Student: The site I'm looking at has a tyrosine on a helix, with phenylalanines nearby. It belongs to a bacterial addiction module antidote protein, and the binder is a 69-residue minibinder.

Target: MDESRFRVFDAAEFLDSEEAIAAYVSDAMQDADPDRLLTALATVARARGMSRLAEATGLGRESLYKALRPGAKPRFDTILRIMKGLDIRLQATVMP

Starting binder: SEEEENAREALDFAVRLSEELVRRSKEDPNASPEERRKAARIIRRLGERLPEPYKNDELIERYEREILQ

Tutor: That is the target's Tyr24, near its Phe9 and Phe14. All the structures and binding effects here come from computation, not measurement. Each mutant is made from the best design so far, the reference, and compared with it.

Student: Binder Phe13, on helix 1, rests against target Phe9, Ala11, Phe14 and Tyr24, while Leu50, in a binder loop, grazes Phe14. Would I regret ordering Phe13 to Glu with Leu50 to Val?

Tutor: Probably: predicted binding gets far worse, and no reliable pose emerges. Putting a charge in that greasy patch is the likely cause, though the changes aren't separated.

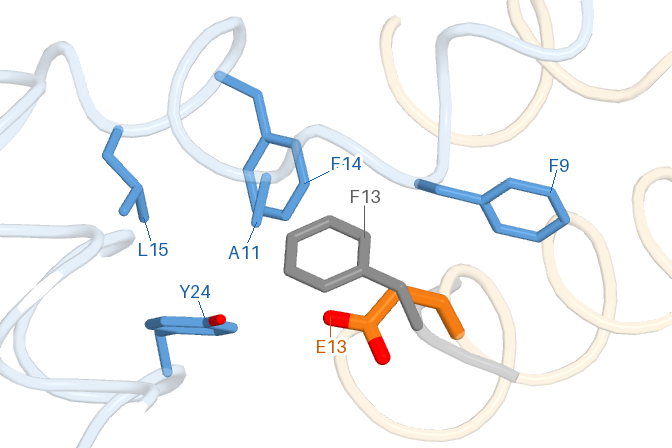
Binder Phe13 to Glu near target Phe9, Ala11, Phe14 and Tyr24, with the old side chain gray, the new one orange and target residues blue. Dashes in these pictures mark polar contacts in a single prediction; a bond that most other predictions lack is treated as absent in the text.

Student: Binder Glu20, on helix 1, touches target Ala23, Ser26 and the similarly charged Asp27. Is Glu20 to Ser beneficial, detrimental or neutral?

Tutor: Beneficial, in the prediction, so this becomes the reference. Serine stays against Ala23 and hydrogen-bonds to its backbone, and binder Glu3 now reaches target Phe6. The gain plausibly comes from trading repulsion with Asp27 for that hydrogen bond.

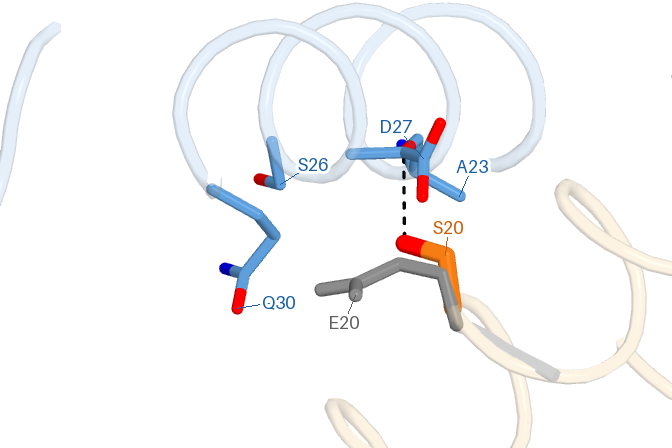
Binder Glu20 to Ser beside target Ala23, Ser26 and Asp27.

Student: Binder Glu48, on helix 2, has no lasting target contact. Does Glu48 to Asp weaken or strengthen the association?

Tutor: Neither, as modelled. Aspartate keeps the charge and also stays clear of the target. Binder Asn6 loses touch with target Val8, at no evident cost.

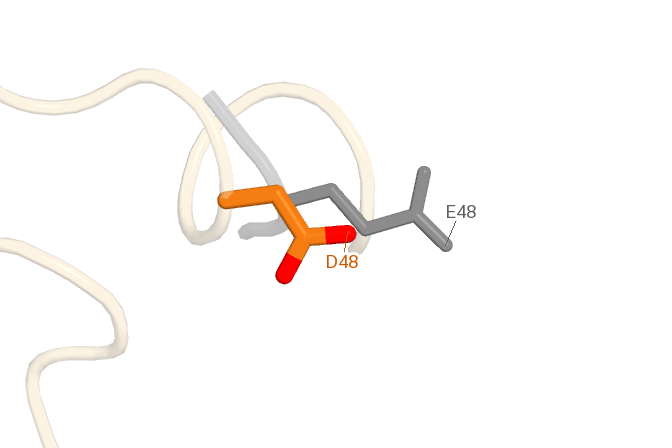
Binder Glu48 to Asp, with no target residue close enough to draw.

Student: Binder Ala10, on helix 1, touches target Phe9. Does Ala10 to Tyr lose affinity?

Tutor: No, predicted affinity is preserved. The ring reaches target Phe14 as well as Phe9, so there seems to be room, but the extra contact brings no clear gain. Alanine stays.

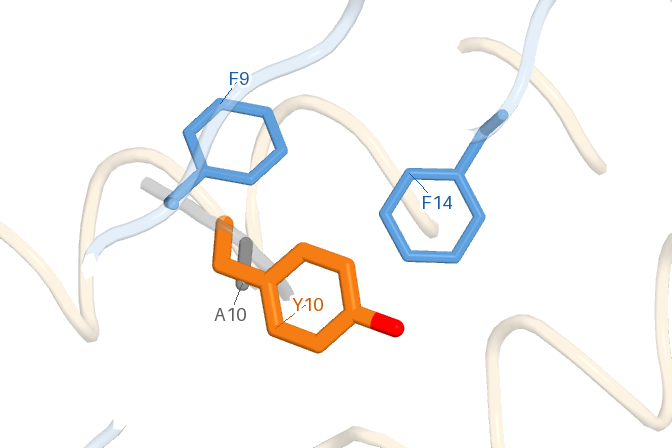
Binder Ala10 to Tyr beside target Phe9 and Phe14.

Student: Binder Leu17, on helix 1, lies against target Ala23 and Tyr24. Is the binder worse after Leu17 to Phe?

Tutor: Yes, it is predicted to bind far worse. The ring keeps those neighbours, but the pose shifts. Binder Arg16 loses its salt bridge to target Asp27 and binder Asn6 leaves target Phe9. New contacts, including a salt bridge from binder Arg41 to target Glu19, don't compensate. Phenylalanine is probably too bulky here.

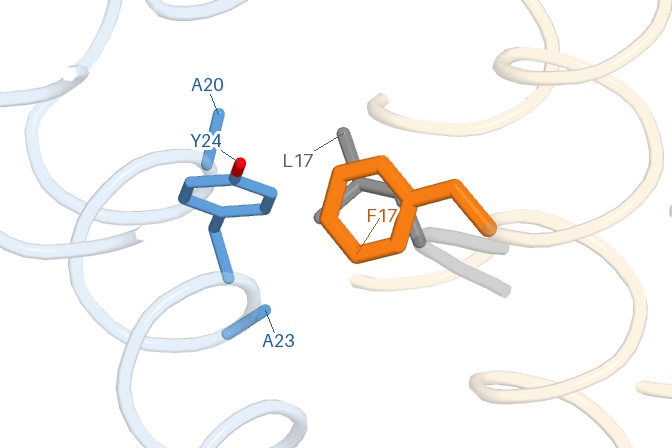
Binder Leu17 to Phe beside target Ala20, Ala23 and Tyr24.

Student: Further along helix 1, Leu21 touches target Ala23, and binder Arg24 lies over target Ala22 and Ala23 and hydrogen-bonds to Ser26. Would I regret Leu21 to Tyr with Arg24 to Met?

Tutor: Probably, as computed binding falls sharply. Tyrosine adds contact with target Glu19 and a hydrogen bond to the backbone of target Ala20. Methionine still covers the alanines but loses the Ser26 bond, and binder Ile42 leaves Glu19. Either crowding or the lost bond could be responsible.

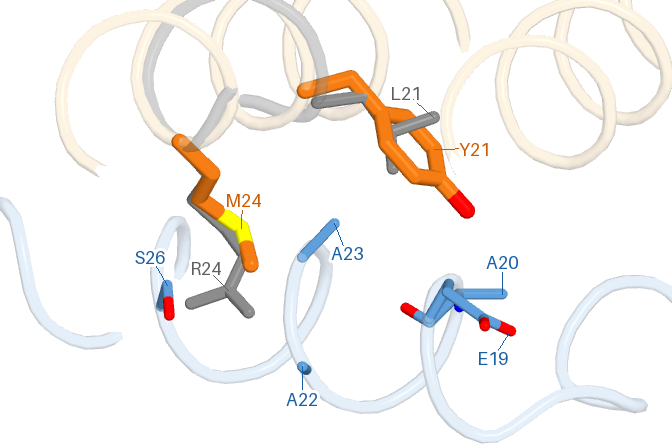
Binder Leu21 to Tyr and Arg24 to Met near target Glu19, Ala20, Ala22, Ala23 and Ser26.

Student: Binder Phe13 sits in its aromatic patch, and Leu50 has no steady target contact in this reference. How would you label Phe13 to Val with Leu50 to Asp?

Tutor: Strongly detrimental, by prediction. Valine touches target Leu15 and Tyr24 but loses Phe9, Ala11 and Phe14, and the aspartate touches nothing on the target. The pose moves: binder Asn6 lets go of target Val8 and Phe9, while binder Glu9 finds target Thr43 and Arg46. Valine likely underfills the patch, though the loop change may contribute.

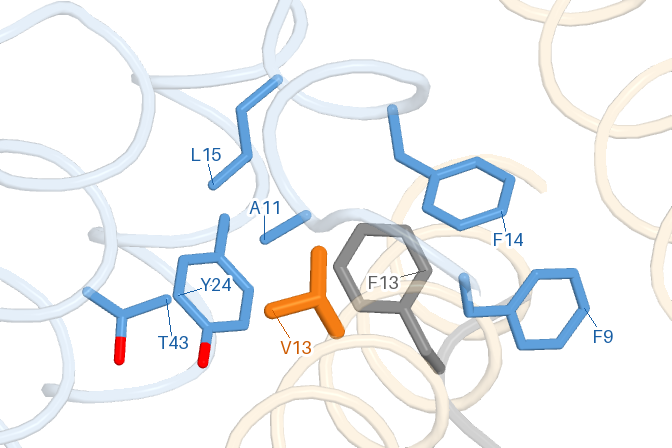
Binder Phe13 to Val near target Phe9, Phe14, Leu15 and Tyr24.

Student: Binder Glu3, at the start of helix 1, touches target Phe6. Does Glu3 to Asp strengthen or weaken binding?

Tutor: It is expected to do neither. The shorter side chain loses Phe6, which suggests that contact is worth little.

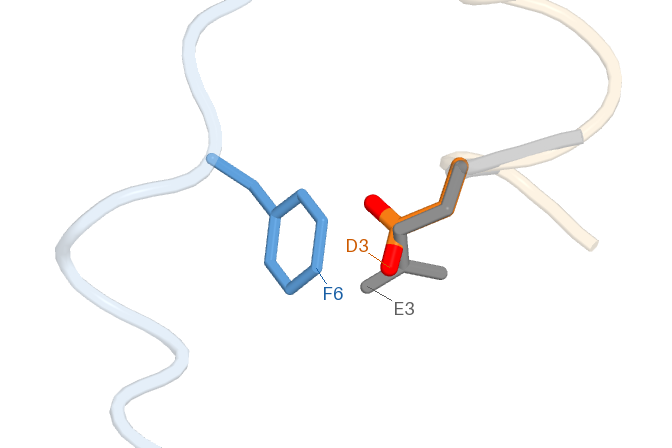
Binder Glu3 to Asp near target Phe6.

Student: With the same glutamate against target Phe6, does Glu3 to Leu cost affinity?

Tutor: No, modelled affinity holds. Leucine could suit an aromatic neighbour, but it only brushes Phe6. This position appears peripheral.

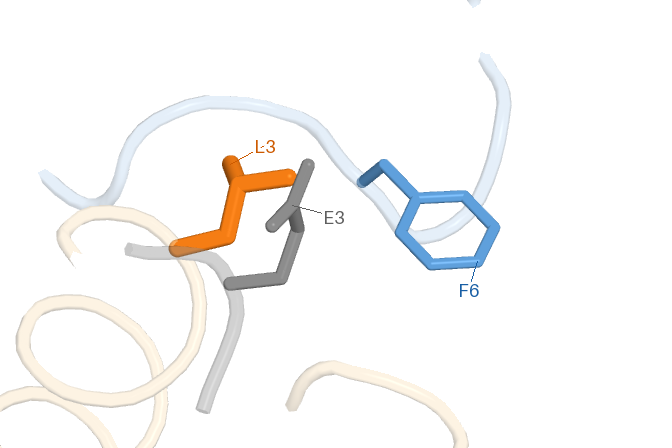
Binder Glu3 to Leu near target Phe6.

Student: Binder Phe13 still meets target Phe9, Ala11, Phe14 and Tyr24. Is the binder worse with Phe13 to Ile alone?

Tutor: Yes, far worse in the prediction. Isoleucine loses Tyr24 while keeping the others. Being hydrophobic seems insufficient: a shorter side chain that branches near the backbone probably cannot fill the ring's space.

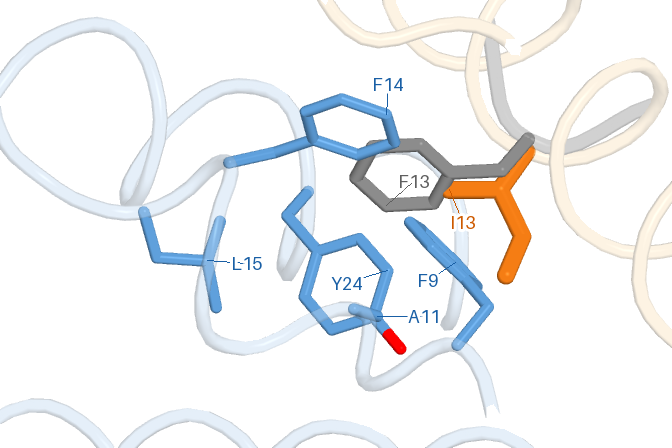
Binder Phe13 to Ile among target Phe9, Ala11, Phe14 and Tyr24.

Student: Binder Ser20 hydrogen-bonds to the backbone of target Ala23, and Pro33, on helix 2, has no steady target contact. Would I regret Ser20 to Glu with Pro33 to Glu?

Tutor: Probably; predicted binding gets worse. Glu20 gives up the backbone bond and faces target Asp27 again, while Glu33 stays off the target. Binder Arg24 loses its bond to target Ser26, and binder Glu3 leaves target Phe6. This fits the earlier gain from serine, although removing the proline may matter too.

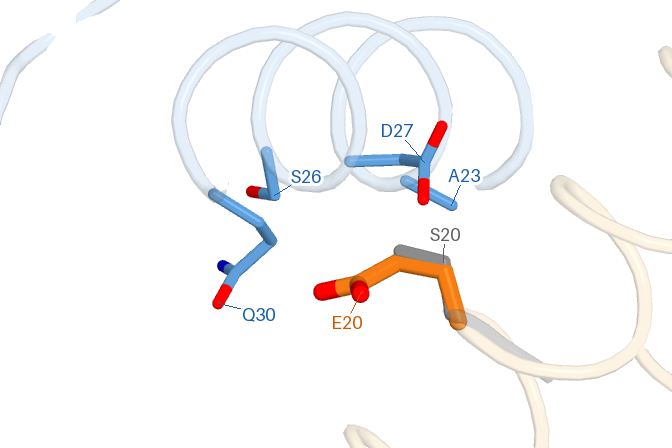
Binder Ser20 to Glu beside target Ala23, Ser26 and Asp27.

Student: Take binder Phe13 again, amid the target's rings and Ala11. Which label fits Phe13 to Leu?

Tutor: Detrimental, as computed, though less so than isoleucine. Leucine keeps all the same neighbours, including Tyr24, so the contacts alone don't explain the loss. A broad, flat ring presumably fits them more closely.

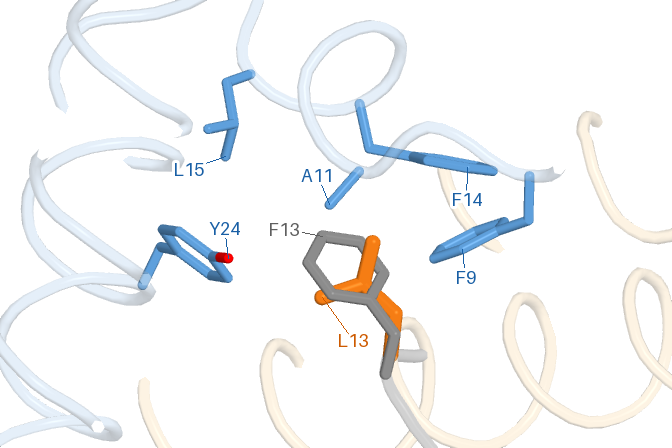
Binder Phe13 to Leu among target Phe9, Ala11, Phe14 and Tyr24.

Student: Binder Arg49, on helix 2, forms a salt bridge with target Glu13 and leans on Phe14. Does Arg49 to Glu weaken or strengthen the association?

Tutor: Neither, in the prediction. The bridge goes, but the Phe14 contact remains. Salt bridges open to water often contribute little, which may apply here.

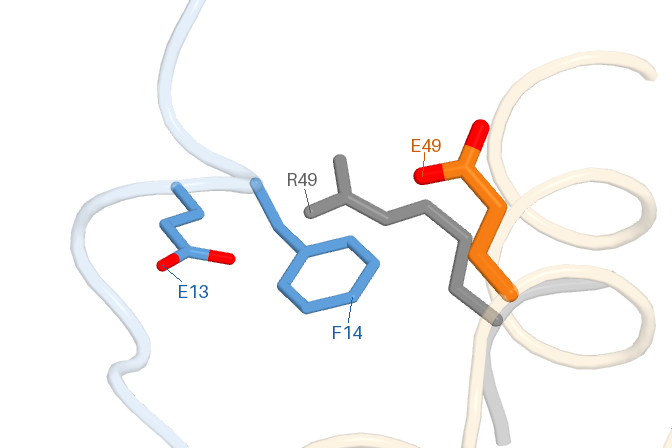
Binder Arg49 to Glu beside target Glu13 and Phe14.

Student: Nearby, binder Arg45 pairs with target Asp16 and hydrogen-bonds to the backbone of target Glu13. Does Arg45 to Thr lose affinity?

Tutor: No, computed affinity is about the same, although threonine makes no lasting target contact. This arginine also appears dispensable on its own. The reference keeps both.

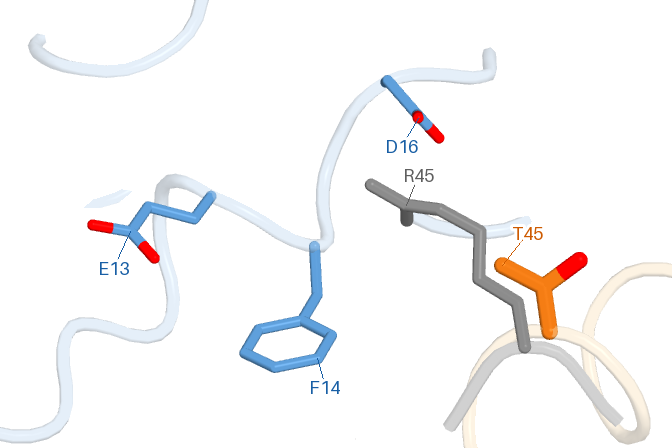
Binder Arg45 to Thr near target Glu13, Phe14 and Asp16.

Student: Binder Leu17 touches target Ala23 and Tyr24, and binder Ser20 bonds to Ala23's backbone. Is the binder worse after Leu17 to Ile with Ser20 to Glu?

Tutor: Yes, it is expected to bind far worse. Isoleucine keeps leucine's neighbours, glutamate sits by target Asp27 again, and binder Arg24 comes off target Ala22 and Ala23. The drop exceeds that of the other mutant restoring Glu20, hinting that isoleucine's shape also hurts, but it isn't tested alone.

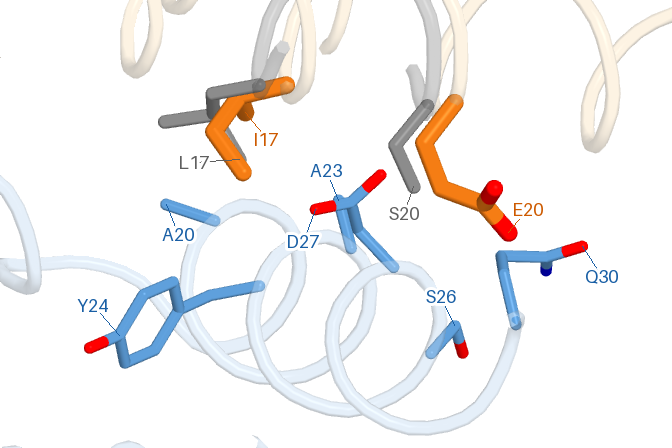
Binder Leu17 to Ile and Ser20 to Glu near target Ala23, Tyr24, Ser26 and Asp27.

Student: On helix 1, Arg8 has no steady target contact and Ala10 touches target Phe9. Would I regret Arg8 to Glu with Ala10 to Phe?

Tutor: No, predicted binding improves, and this becomes the reference. Phe10 meets target Phe9 and Phe14, Glu8 stays off the target, and binder Lys38 gains contact with target Glu19. Aromatic packing is a tempting explanation, but tyrosine reaches the same rings without a gain. Its hydroxyl might offset the benefit, or Glu8 might help through overall charge, so the credit belongs to the pair.

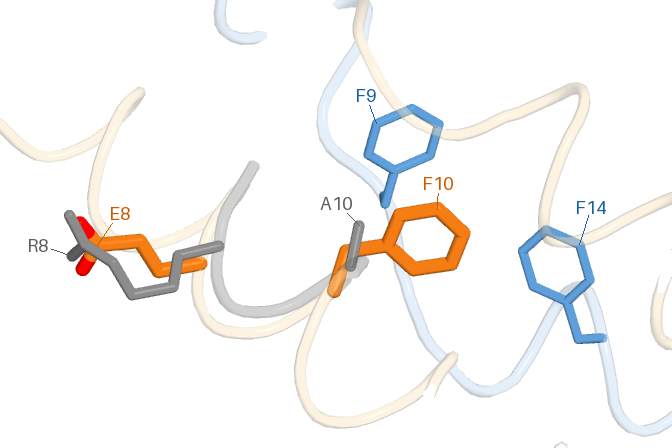
Binder Ala10 to Phe and Arg8 to Glu, with target Phe9 and Phe14.

Student: Binder Phe13 now touches target Ala11, Phe14 and Tyr24. Binder Arg23, on the same helix, forms a salt bridge with target Asp27 and touches Gln30. What label goes on Phe13 to Leu with Arg23 to Glu?

Tutor: Detrimental, by a large predicted margin. Leucine touches target Phe9, Ala11 and Tyr24 but misses Phe14, and Glu23 loses both of the arginine's partners. Binder Arg16 settles against Asp27, while binder Lys38 leaves target Glu19. Leucine alone costs less in the previous reference, so reversing the charge near Asp27 may add to the damage.

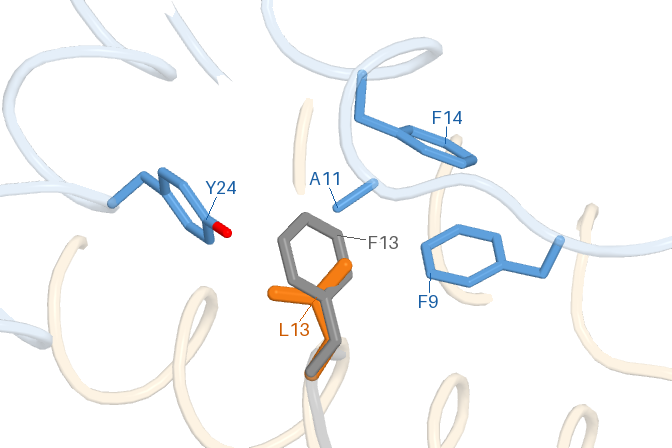
Binder Phe13 to Leu among target Phe9, Ala11, Phe14 and Tyr24.

Student: Which design comes out best overall?

Tutor: The one carrying Glu20 to Ser, Arg8 to Glu and Ala10 to Phe. It is predicted to bind far better than the start, with a confidently modelled interface.

Final binder: SEEEENAEEFLDFAVRLSESLVRRSKEDPNASPEERRKAARIIRRLGERLPEPYKNDELIERYEREILQ

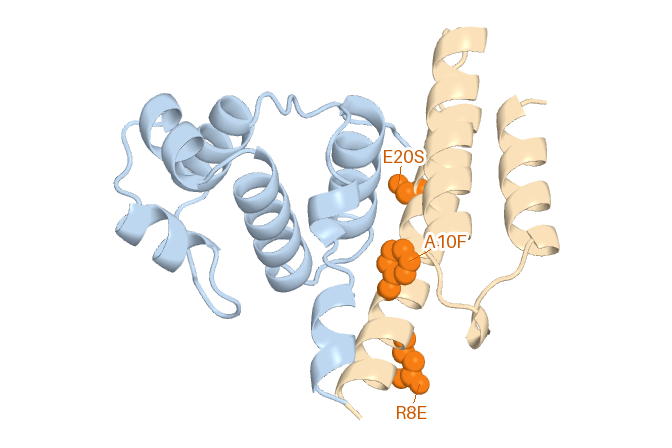
The final complex, with the target pale blue, the binder pale orange and side chains that differ from the start as orange spheres.

Student: So what does this target want from a binder?

Tutor: The predictions favor a hydrophobic face on helix 1, centred on Phe13 against target Ala11, Phe14 and Tyr24. They favor leucine at binder position 17, over target Ala23 and Tyr24, and a small, uncharged hydrogen-bonding residue, serine, at 20. Phe10 beside the target's phenylalanines is favored together with Glu8. Binder Leu21, Arg23 and Arg24 look worth keeping, though the evidence comes only from paired changes. Binder positions 3, 45, 48 and 49 tolerate the individual changes tried.

They disfavor smaller or charged replacements for binder Phe13, a bulky ring and possibly isoleucine at 17, and acidic side chains facing target Asp27.